Engineer: The target is an anti-sigma factor antagonist from Leptospira, or possibly one domain of it. The site is mostly helical, and the binder is an antibody Fv.

Target: MLIQSHRQENHLLLSIQRDVLMENSREFYQEFEKAIESSNFGKLTMDFHSVKFLDSSGIGAVIKASSALHNRGVEIFVTNLNKNLNSVFRLSGLNHILSILTLDEYLSKFPEFQNTLEA

Starting binder: VH: QVQLVQSGAEVKKPGSSVKVSCKASGGDFSNHSSHWVRQAPGQGLEYLGYILPIFSYTNYNEKFKGRVTITADKSTSTAYMELSSLRSEDTAVYYCARAGENPEEGSLQYWGQGTMVTVSS VL: DVVMTQSPLSLPVTLGQPASISCRSSQSLEDSDGYAHLYWFQQRPGQSPRRLIYKGSNRDSGVPDRFSGSGSGTDFTLKISRVEAEDVGVYYCMQSLQEPLTFGQGTKLEIK

Analyst: Every structure and binding outcome here is computed, with no measurements behind it. Residues are numbered sequentially along each chain.

Engineer: Does heavy-chain E101→G/E104→V bind more tightly or more loosely than the starting design?

Analyst: More loosely, by prediction. In the parent, our best design so far, heavy-chain E101 grazes target S56 and heavy-chain E104 rests against target V88. The variant has no reliable pose, and neither change can be blamed alone.

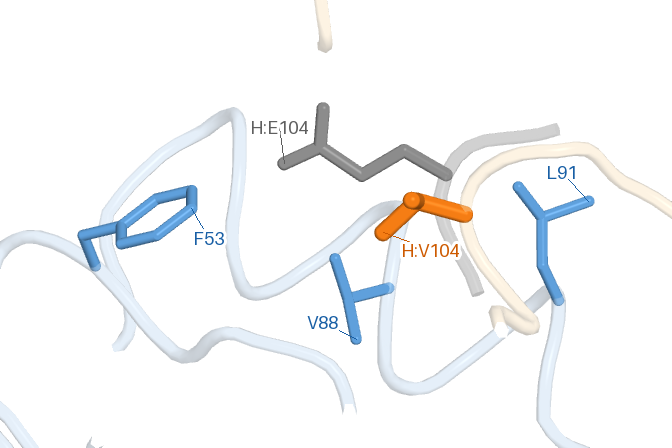
Heavy-chain E104→V near target F53, V88 and L91, with the old side chain gray, the new one orange and target residues blue. Dashes in these pictures mark polar contacts in a single prediction; the text follows the consensus of the predictions, so the two can differ.

Engineer: What does heavy-chain S33→L do to the strength of the complex?

Analyst: It is predicted to strengthen it greatly, so this becomes the parent. Serine makes no lasting contact, whereas leucine reaches target S92, probably filling empty space. Light-chain D33 also meets target K83, while heavy-chain E104 and light-chain Y35 lose their packing against target V88 and S87, respectively.

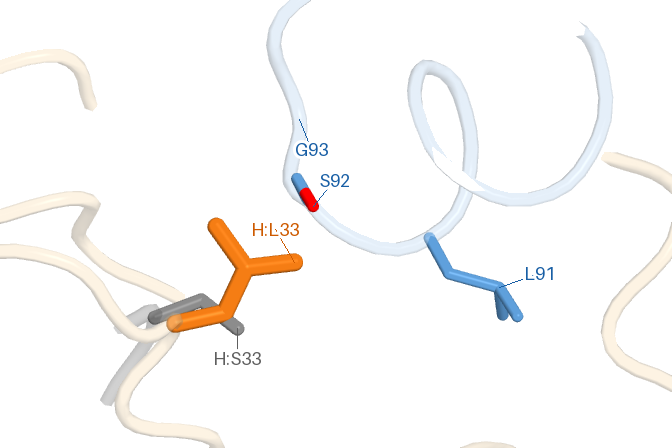
Heavy-chain S33→L beside target L91, S92 and G93.

Engineer: Is light-chain D33→R favorable or unfavorable?

Analyst: Strongly unfavorable, as modelled. This CDR-L1 aspartate lies against target K83 and hydrogen-bonds to target S87. With arginine, no dependable pose emerges. A longer, positive side chain plausibly suits the neighboring lysine poorly.

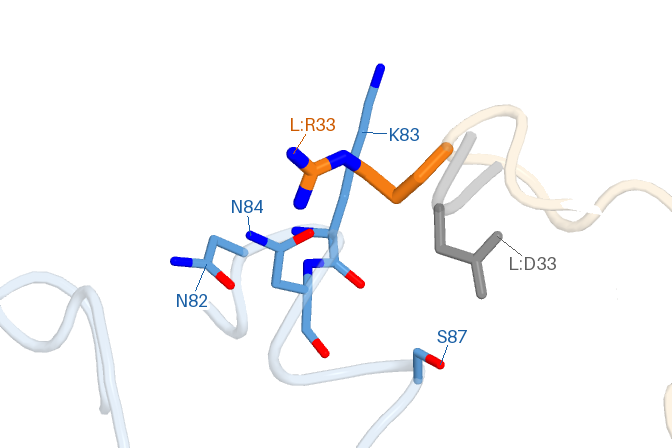
Light-chain D33→R laid onto the parent's pose, near target K83, N84 and S87.

Engineer: What would you anticipate from heavy-chain L52→V/light-chain Y35→W?

Analyst: A large decline in predicted binding. Heavy-chain L52 sits against target G93, while valine only brushes target S92. Light-chain residue 35 goes from grazing target N84 to grazing both N84 and S87. The pose shifts too, and this design cannot separate the two effects.

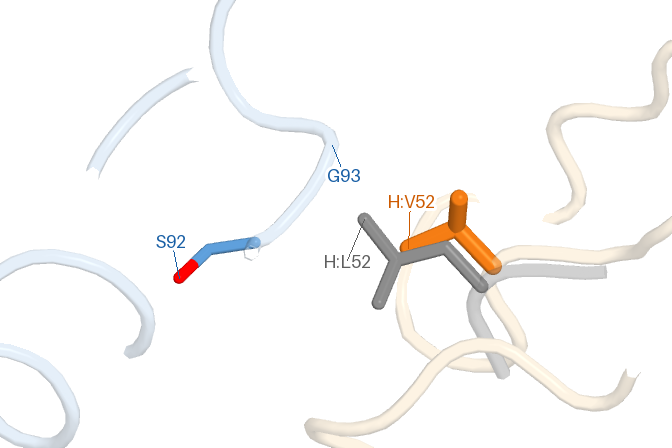
Heavy-chain L52→V beside target S92 and G93.

Engineer: Is heavy-chain Y50→W predicted to give the better binder?

Analyst: No, a much worse one is predicted. Tyrosine hydrogen-bonds to target H96, while tryptophan merely leans on it. Heavy-chain Y57 loses its own bond to that histidine, and heavy-chain L33 replaces L52 against target G93. The larger ring, lacking a hydroxyl, seems to disrupt a polar arrangement.

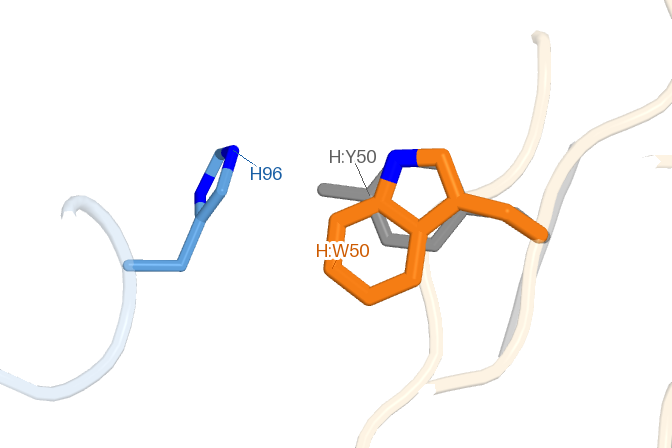
Heavy-chain Y50→W beside target H96.

Engineer: Is heavy-chain P103→V/E104→S a better binder than the parent?

Analyst: Yes, it is computed to be better, and both changes carry forward. In CDR-H3, the proline contacts target D55, S56, I59 and V88, and the glutamate skims target F53, N84 and V88. Both replacements lightly touch target V88 and L91, with valine also brushing S92. Heavy-chain L33 and light-chain D33 lose their packing with target S92 and K83, respectively. These thinner contacts don't explain the gain.

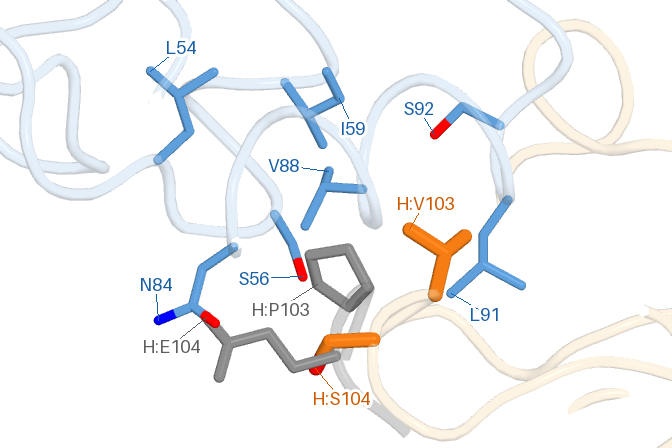
Heavy-chain P103→V/E104→S near target S56, I59, V88, L91 and S92.

Engineer: Does light-chain Y35→T tighten or loosen binding?

Analyst: It is expected to loosen it sharply. In the current parent the tyrosine again rests on target S87, but with threonine the binder cannot be placed confidently. The short, branched side chain may lack the necessary reach.

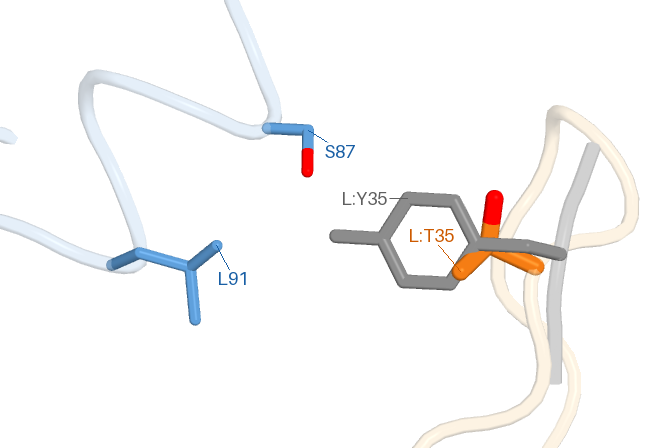
Light-chain Y35→T near target S87 and L91.

Engineer: How does heavy-chain I54→V affect the complex's strength?

Analyst: Nothing notable is predicted, so the parent stays. Isoleucine touches target I63 and S67, and valine keeps only I63. That suggests the contact with the serine contributes little.

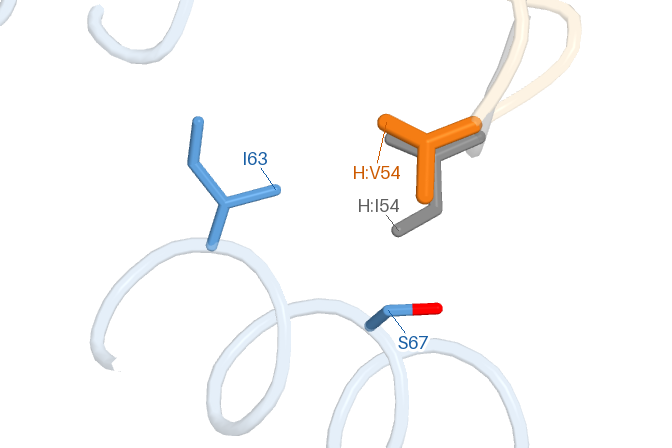
Heavy-chain I54→V beside target I63 and S67.

Engineer: Is heavy-chain N31→Y favorable or unfavorable?

Analyst: Neither; it looks neutral in the prediction and is not kept. Tyrosine retains asparagine's contact with target I63 and adds G60, while heavy-chain V103 settles against target L91. Extra contact need not mean a better design.

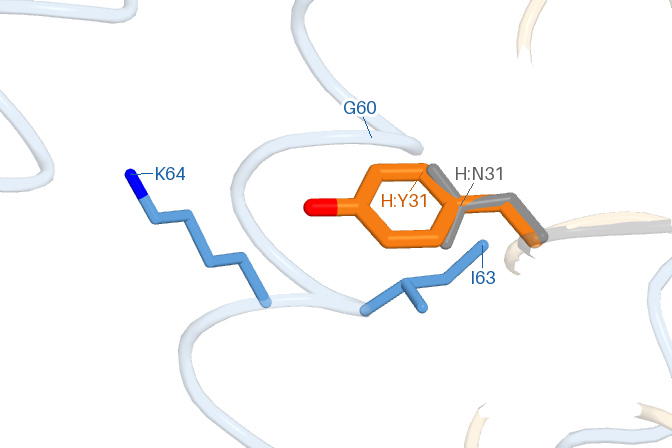
Heavy-chain N31→Y near target G60, I63 and K64.

Engineer: What outcome would you expect from heavy-chain L52→F/E101→P?

Analyst: Essentially the same predicted binding, so neither carries forward. Phenylalanine extends leucine's contact with target G93 to S92 and I97. Glutamate's glancing touch on target S56 becomes a backbone hydrogen bond with proline, and heavy-chain F55 gains target I63. The contacts leave it unclear why these additions bring no net benefit.

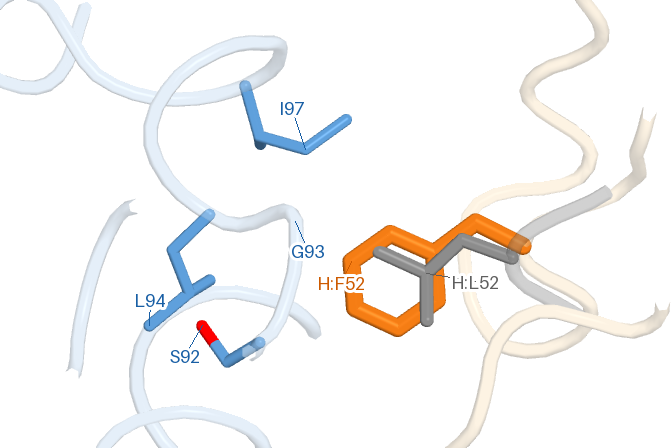
Heavy-chain L52→F near target S92, G93, L94 and I97.

Engineer: Is light-chain Y35→W alone predicted to bind better?

Analyst: No, it is predicted comparable, and tyrosine stays. Either ring lies against target S87, and with tryptophan, light-chain D33 gains a hydrogen bond to that serine. This points toward heavy-chain L52→V as the trouble in the earlier pair, although the parent was different then.

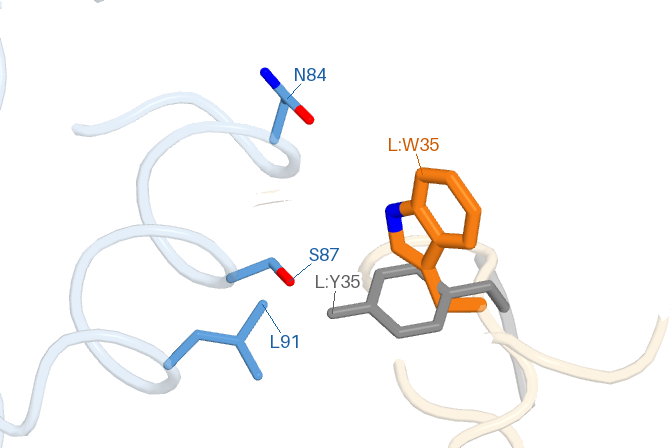
Light-chain Y35→W near target N84, S87 and L91.

Engineer: Does light-chain Y35→H make a better binder than the parent?

Analyst: No, a far poorer one, as computed. Tyrosine's contact with target S87 gives way to an uncertain pose. Since tryptophan is tolerated and threonine is not, I infer that this position needs a large aromatic ring, and that histidine is too small or too polar.

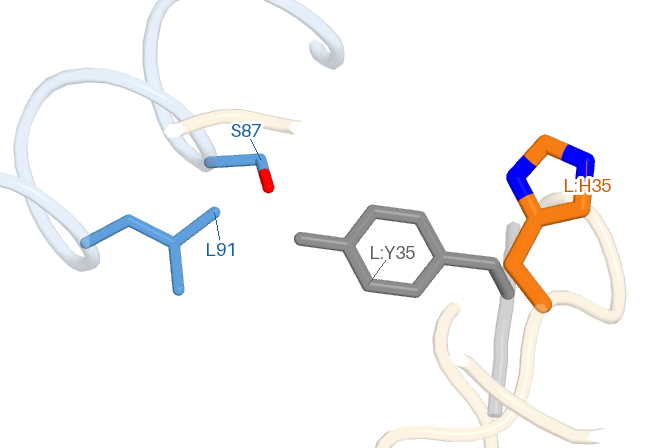
Light-chain Y35→H laid onto the parent's pose, near target S87 and L91.

Engineer: Does light-chain S96→G bind more tightly or more loosely?

Analyst: More tightly, by prediction, and it becomes the parent. This CDR-L3 serine has no stable target contact, whereas glycine makes a backbone hydrogen bond to target R90. Removing the side chain may let the loop adjust. Light-chain D31 also gains a hydrogen bond to target S87, light-chain S32 bonds to the backbone of target K83, and heavy-chain L33 regains target S92.

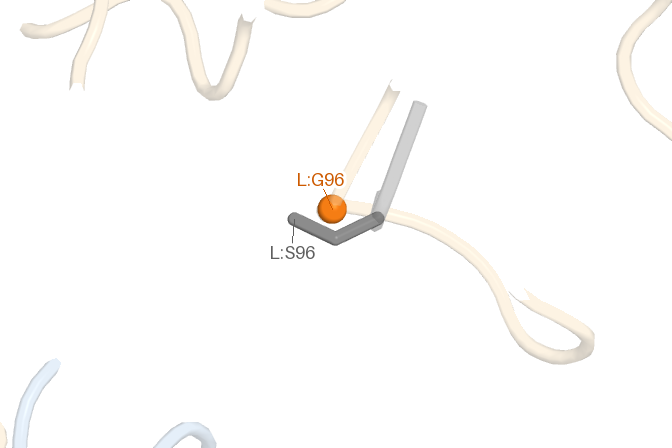
Light-chain S96→G, with no target residue close enough to be drawn.

Engineer: What does heavy-chain F55→N do to the strength of the complex?

Analyst: It is predicted to weaken it severely, so phenylalanine stays. That CDR-H2 ring nestles among target S66, S67, H70, L94 and I97. Asparagine yields no trustworthy pose, probably because a small amide cannot cover this broad, partly hydrophobic patch.

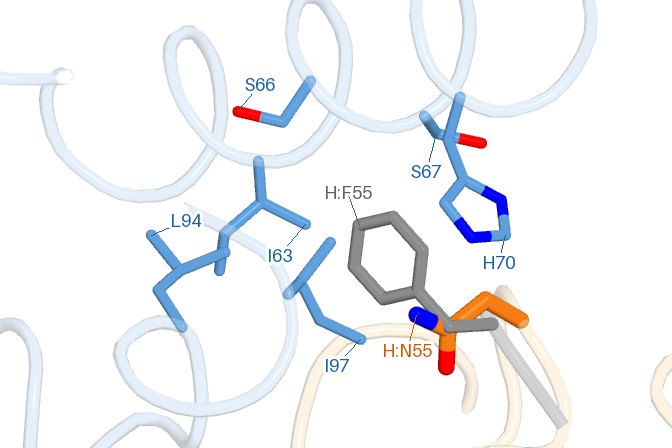
Heavy-chain F55→N laid onto the parent's pose, near target S66, S67, H70, L94 and I97.

Engineer: Which design ranks best overall?

Analyst: The one combining heavy-chain S33→L/P103→V/E104→S with light-chain S96→G. It is predicted to bind far better than the start, with a confidently modelled interface.

Final binder: VH: QVQLVQSGAEVKKPGSSVKVSCKASGGDFSNHLSHWVRQAPGQGLEYLGYILPIFSYTNYNEKFKGRVTITADKSTSTAYMELSSLRSEDTAVYYCARAGENVSEGSLQYWGQGTMVTVSS VL: DVVMTQSPLSLPVTLGQPASISCRSSQSLEDSDGYAHLYWFQQRPGQSPRRLIYKGSNRDSGVPDRFSGSGSGTDFTLKISRVEAEDVGVYYCMQGLQEPLTFGQGTKLEIK

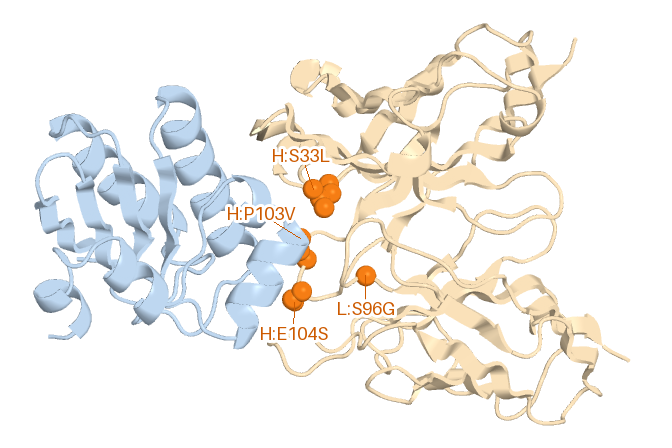
The whole final complex, with the target pale blue, the binder pale orange and side chains that differ from the start as orange spheres.

Engineer: What does this target want from a binder?

Analyst: On the heavy-chain side, the predictions favor leucine at 33 against target S92, phenylalanine at 55 in the patch around target L94 and I97, and tyrosines at 50 and 57 hydrogen-bonding to target H96. Heavy-chain position 52 seems to need at least leucine's bulk, while 31 and 54 tolerate the alternatives tried. Heavy-chain V103 and S104 are favored as a pair.

On the light-chain side, they favor aspartate at 33 and a large aromatic at 35 near target S87, plus glycine at 96 for a backbone bond to target R90. That arginine also forms a salt bridge with light-chain D31 and a hydrogen bond with light-chain H37, while light-chain E99 bonds to target H96, though no design varies those three.

The predictions disfavor arginine at light-chain 33, smaller side chains at light-chain 35, tryptophan at heavy-chain 50, a small polar residue at heavy-chain 55, and the heavy-chain pair E101→G/E104→V.